# Substitutions in an antibody Fv against a Corynebacterium protein-tyrosine-phosphatase

The target is a protein-tyrosine-phosphatase from Corynebacterium: MADTKNHNGTNHNGPKTYSINFVCTGNICRSPMAEVMARQAIKDAGLATQVDIASCGIDGWHVGEGADERTVAELREIGLDGSDHVAQQFGPPAGDTDLFIAMDTGHRSTLIARGVDENRVALMRSFDPEAEDEPSVADPYYGGVDGFTRVRKEIEASLPGLIEHIQSQLD

The starting Fv has heavy (HC) and light (LC) chains, each numbered sequentially: VH: QVQLKQSGPGLVQPSQSLSITCTVSGFSLDKYFIHWVRQSPGKGLEWLGVIPYGDKKKYNTPFTSRLSINKDNSKSQVFFKMNSLQSNDTAIYYCARTTRDSQPILQYWGQGTLVTVSA VL: DILLTQSPVILSVSPGERVSFSCRASQSLVYDLHWYQQRTNGSPRLLIKYISESLDGIPSRFSGSGSGTDFTLSINSVESEDIADYYCQQQYGRSITFGAGTKLELK

Every structure and binding outcome here comes from prediction rather than measurement.

## HC Phe33→Tyr, HC Lys58→Ile and LC Gly93→Leu

The binder with these substitutions is predicted to match the starting design, which remains the working design. HC Tyr33 adds a hydrogen bond to target Tyr141, and LC Leu93 reaches target Val63, but HC Ile58 forfeits a salt bridge to target Glu65. The gains and losses may cancel.

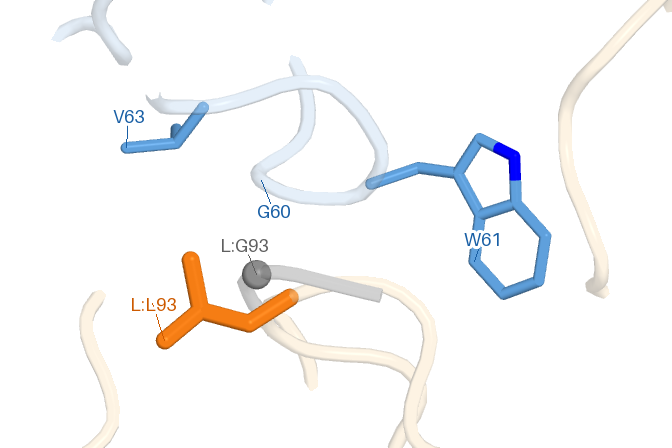
LC Gly93→Leu (old side chain gray, new orange) is shown with target Gly60, Trp61 and Val63 (blue). Dashes in these pictures mark polar contacts in a single prediction; the description keeps to bonds found in a majority of the models.

## LC Tyr50→Trp and LC Gln91→His

According to the model, this pair likely has no effect on binding. LC His91 preserves the glutamine's hydrogen bond to target Asp59. LC Trp50 still rests against that aspartate but loses the tyrosine's hydrogen bonds to it and to target Arg114. Neither substitution is kept.

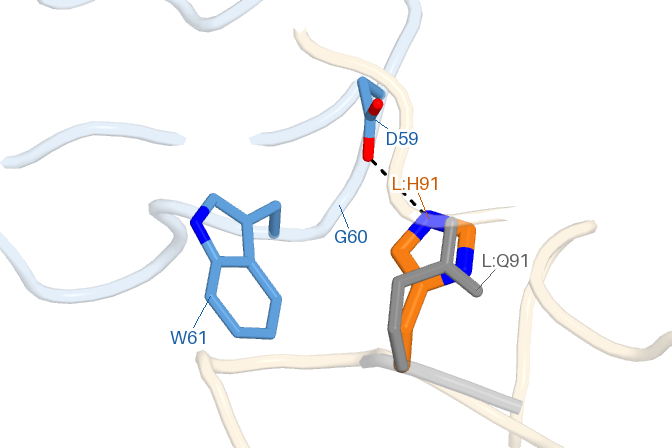
LC Gln91→His is shown with target Asp59, Gly60 and Trp61.

## HC Gln103→Thr, HC Pro104→Phe and LC Tyr50→Trp

With these substitutions, predicted binding goes down, and they are discarded. HC Thr103 only grazes target Asp59, while the bulky HC Phe104 lies against target Asp59 and Trp61. The pose shifts, and LC Gln91 loses its packing against that tryptophan. Since LC Trp50 is tolerated in the preceding trial, the HC changes are the likelier cause.

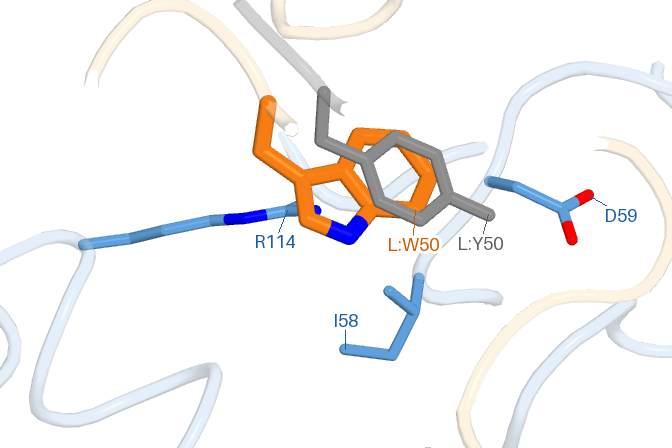
LC Tyr50→Trp is shown with target Ile58, Asp59 and Arg114.

## HC Tyr53→His

The binder with HC Tyr53→His is expected to equal the working design, which stands. In CDR-H2, histidine still offers a flat ring to target Tyr141, and its added contact with target Arg70 brings no evident benefit.

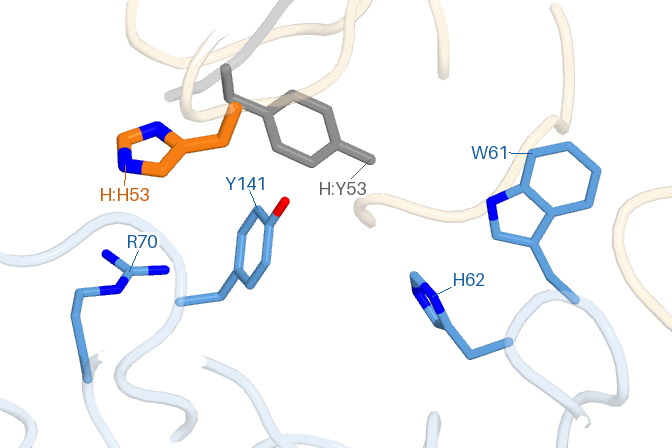
HC Tyr53→His is shown with target Trp61, His62, Arg70 and Tyr141.

## HC Tyr32→Ile

The model suggests that HC Tyr32→Ile leaves binding unchanged, and it is not adopted. Both side chains at this CDR-H1 position only brush target Tyr142, so removing the ring probably costs little.

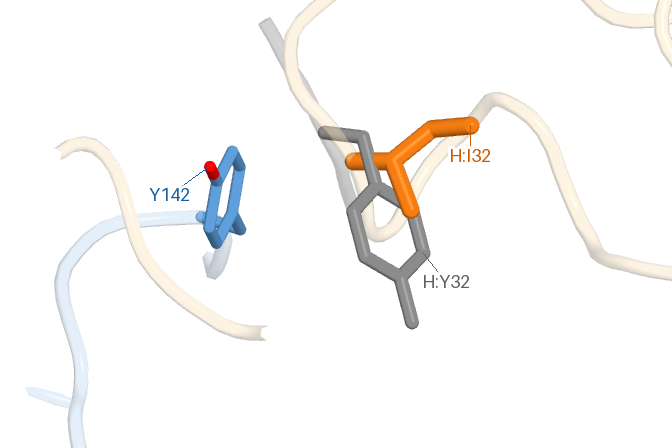
HC Tyr32→Ile is shown with target Tyr142.

## HC Pro104→Ala and LC Gly93→Lys

Predicted binding goes up with this pair, and both enter the working design. In CDR-H3, HC Ala104 keeps the proline's contact with target Trp61. In CDR-L3, LC Lys93 retains a backbone hydrogen bond to target Gly60 and adds packing against target Val63.

The pose shifts, bringing HC His35 against target Trp61 and letting HC Gln103 hydrogen-bond to target Trp61 and His62. Removing proline's constraint may help the loop settle, but this trial cannot separate the two substitutions.

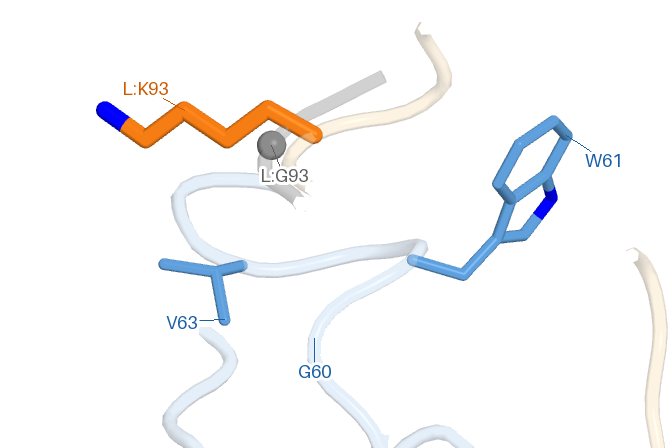
LC Gly93→Lys is shown with target Gly60, Trp61 and Val63.

## HC Gln103→Phe

The binder with HC Gln103→Phe is predicted to outbind the working design and replaces it. Phenylalanine gives up the hydrogen bonds to target Trp61 and His62, yet stays against both and extends to target Thr25, Gly26 and Asp59. As the only substitution, it earns the credit: a broad ring probably fills the space between these target loops better than a flexible amide.

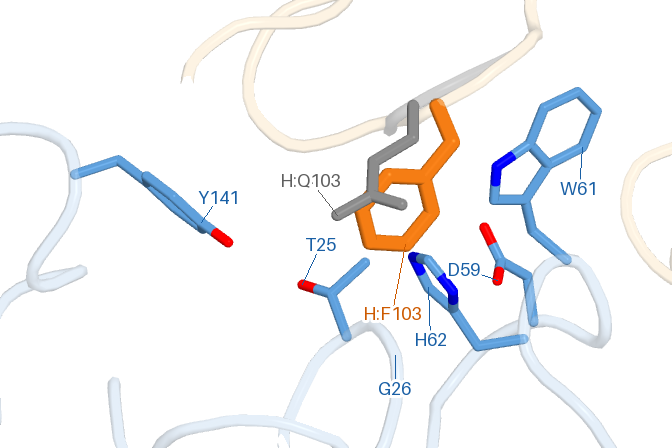
HC Gln103→Phe is shown with target Thr25, Gly26, Asp59, Trp61, His62 and Tyr141.

## HC Lys31→Asn, HC Tyr53→His and LC Arg94→Gly

By the model's account, this combination likely makes no difference to binding, and it is set aside. HC Asn31 largely withdraws from target Tyr142, while HC His53 reaches it. LC Gly94 loses the arginine's salt bridge to target Glu65 and its packing against target Trp61, but keeps the backbone hydrogen bond to the latter, suggesting that the side chain is dispensable.

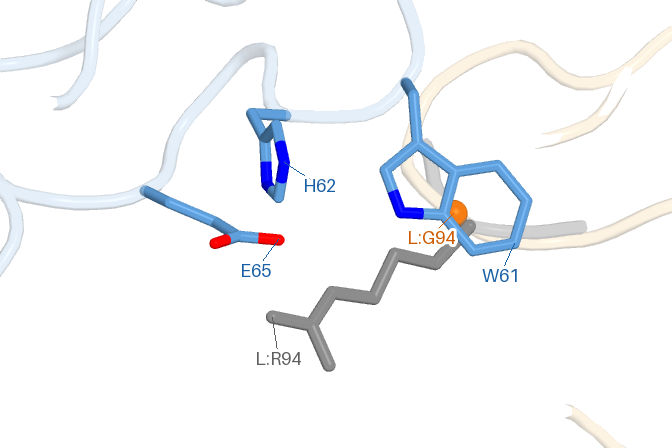
LC Arg94→Gly is shown with target Trp61, His62 and Glu65.

## HC Pro52→Tyr, LC Gln91→Ser and LC Arg94→Gly

Computed binding rises with these substitutions, and all are carried forward. HC Tyr52 hydrogen-bonds to target Trp61, whereas the proline has no stable contact. LC Ser91 stays against that tryptophan but loses the hydrogen bond to target Asp59, and LC Gly94 again keeps only its backbone bond. The tyrosine's reach and polar hydroxyl offer a plausible explanation, although no trial isolates it.

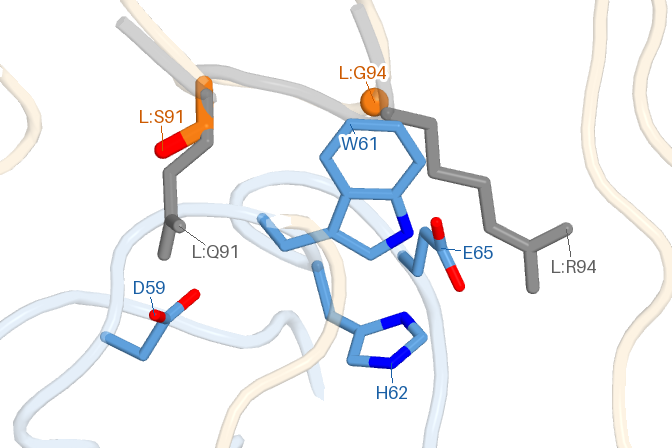
LC Arg94→Gly and LC Gln91→Ser are shown with target Asp59, Trp61, His62 and Glu65.

## HC Ala104→Leu

The binder with HC Ala104→Leu is predicted to fall far short of the working design and is dropped. Leucine still touches target Trp61, but the tryptophan's surroundings rearrange. HC His35 and HC Trp47 lose contact with it, and HC Tyr52 loses its hydrogen bond. New packing from HC Phe33, Val50 and Tyr52 does not compensate. As may also be true of HC Phe104, the extra bulk appears to disturb a close fit.

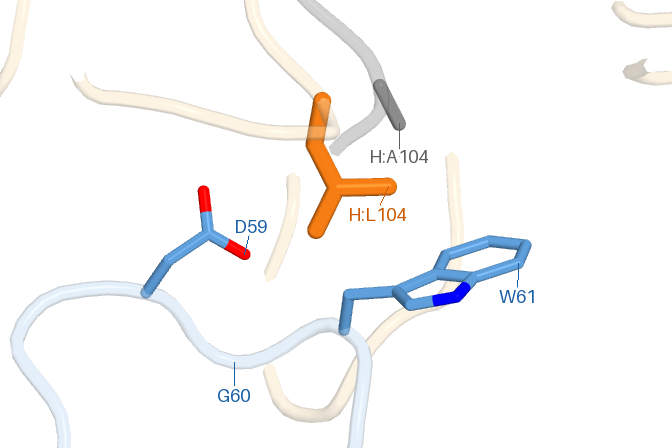
HC Ala104→Leu is shown with target Asp59, Gly60 and Trp61.

## LC Tyr92→Phe

The model indicates that LC Tyr92→Phe likely has no effect on binding, so tyrosine stays. Either ring lies against target Gly60 and Val63, implying that the hydroxyl contributes little.

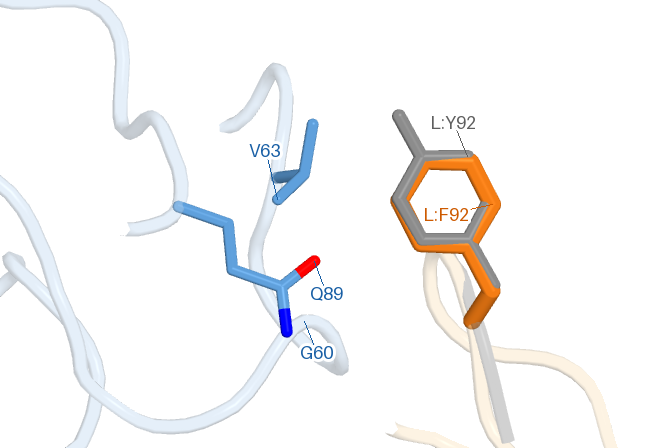
LC Tyr92→Phe is shown with target Gly60, Val63 and Gln89.

## HC Tyr53→His, LC Tyr92→Phe and LC Ser95→Thr

Predicted binding stays put with this set, as does the working design. LC Phe92 keeps the ring's contacts, and LC Thr95, like serine, only skims target Trp61. HC His53 gains a hydrogen bond to the backbone of target Tyr141 and packing against target Tyr142. The contacts do not explain why this brings no gain.

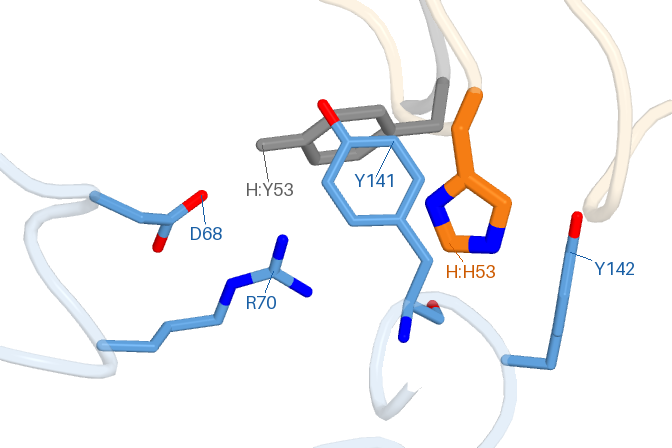
HC Tyr53→His is shown with target Asp68, Arg70, Tyr141 and Tyr142.

## HC Asp30→Pro, HC Tyr53→Asp and LC Asp32→Lys

The binder with these substitutions is predicted to underperform the working design by a wide margin and is rejected. It cannot be placed reliably on the target, so only the old contacts offer clues.

LC Asp32 lies near target Asp59, making a positive charge look attractive, but it also hydrogen-bonds to target Gln89 and the backbone of target Gly60. Lysine may break those bonds. HC Asp53 removes the ring facing target Tyr141, and HC Pro30 may distort CDR-H1. Any of these could contribute.

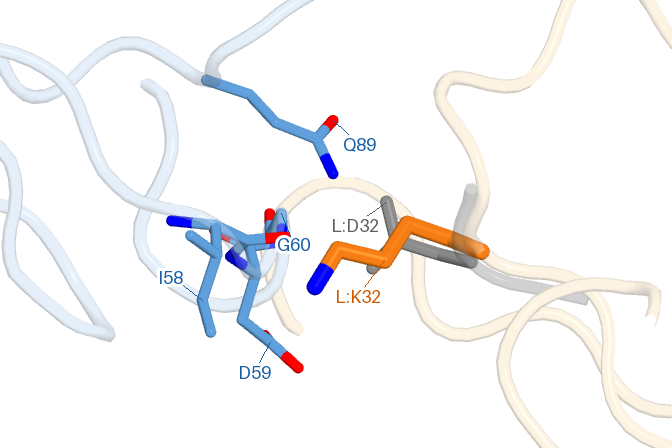
LC Asp32→Lys, laid onto the working design's pose, is shown with target Ile58, Asp59, Gly60 and Gln89.

## HC Lys31→Asn and LC Ser95→Thr

In the model, this pair likely leaves binding as it is, and neither is retained. HC Asn31 loses the lysine's packing and backbone hydrogen bond with target Tyr142, suggesting that these matter little. LC Thr95 remains at the fringe of target Trp61.

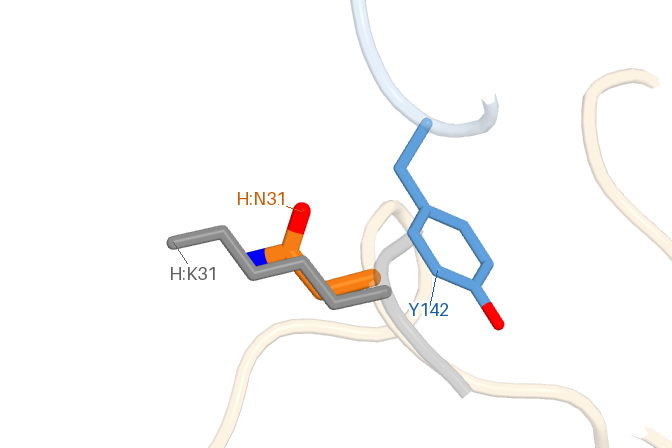
HC Lys31→Asn is shown with target Tyr142.

## LC Tyr92→Phe and LC Ser95→Thr

Modelled binding holds steady with these CDR-L3 substitutions, and the working design is unchanged. Both are conservative, preserving the ring against target Gly60 and Val63 and the marginal contact with target Trp61.

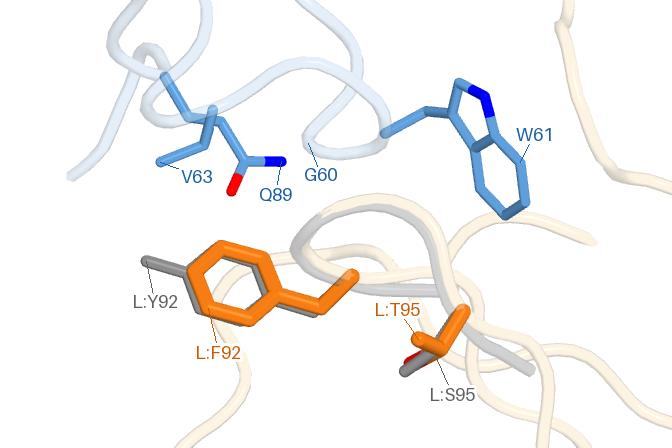
LC Tyr92→Phe and LC Ser95→Thr are shown with target Gly60, Trp61, Val63 and Gln89.

## HC Asp30→Thr, HC Lys31→Asn and HC Tyr53→His

The binder with these substitutions is expected to match the working design, which is retained. HC Thr30 and HC Asn31 retreat from target Tyr142, while HC His53 maintains packing against target Tyr141. This edge of the interface again appears tolerant of modest changes.

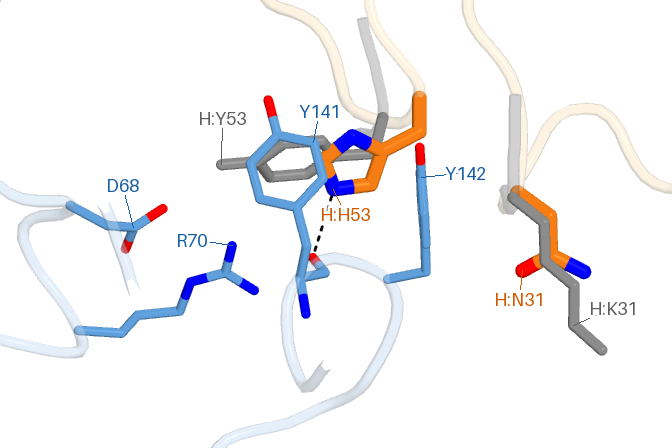
HC Tyr53→His and HC Lys31→Asn are shown with target Asp68, Arg70, Tyr141 and Tyr142.

## The resulting design and what the predictions favor

The best design overall carries HC Pro52→Tyr, HC Gln103→Phe, HC Pro104→Ala, LC Gln91→Ser, LC Gly93→Lys and LC Arg94→Gly. It is predicted to bind far better than the starting Fv, through a confidently modelled interface.

Its sequence is: VH: QVQLKQSGPGLVQPSQSLSITCTVSGFSLDKYFIHWVRQSPGKGLEWLGVIYYGDKKKYNTPFTSRLSINKDNSKSQVFFKMNSLQSNDTAIYYCARTTRDSFAILQYWGQGTLVTVSA VL: DILLTQSPVILSVSPGERVSFSCRASQSLVYDLHWYQQRTNGSPRLLIKYISESLDGIPSRFSGSGSGTDFTLSINSVESEDIADYYCQQSYKGSITFGAGTKLELK

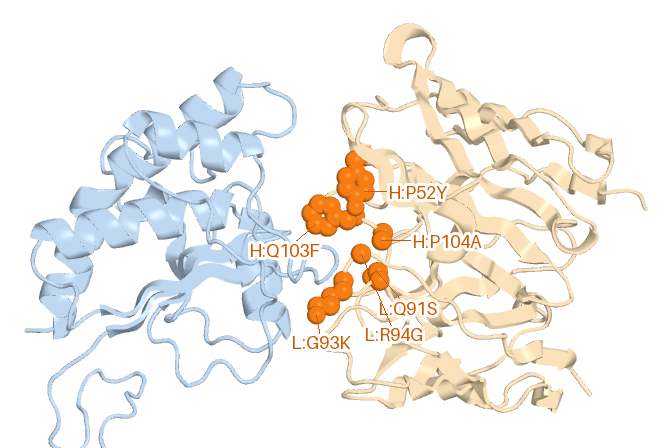
The final complex shows the target in pale blue, the binder in pale orange and the substituted side chains as orange spheres.

The predictions favor a binder that encloses target Trp61 and follows its loop from Asp59 to Val63. The clearest preferences are an aromatic ring at HC position 103 and a small side chain at HC position 104. HC His35, HC Trp47, LC Ser91 and LC Ile96 surround the tryptophan, and HC Tyr52 hydrogen-bonds to it. CDR-L3 supplies a ring at LC position 92 and backbone hydrogen bonds from LC Lys93 and Gly94. The substitutions at HC 52 and LC 91, 93 and 94 are supported only in combination.

Contacts with target Glu65 and Tyr142 appear expendable. The predictions argue against bulk at HC position 104 and, less certainly, against disturbing the hydrogen bonds of LC Asp32, replacing the ring at HC position 53 with an acid, or placing proline at HC position 30.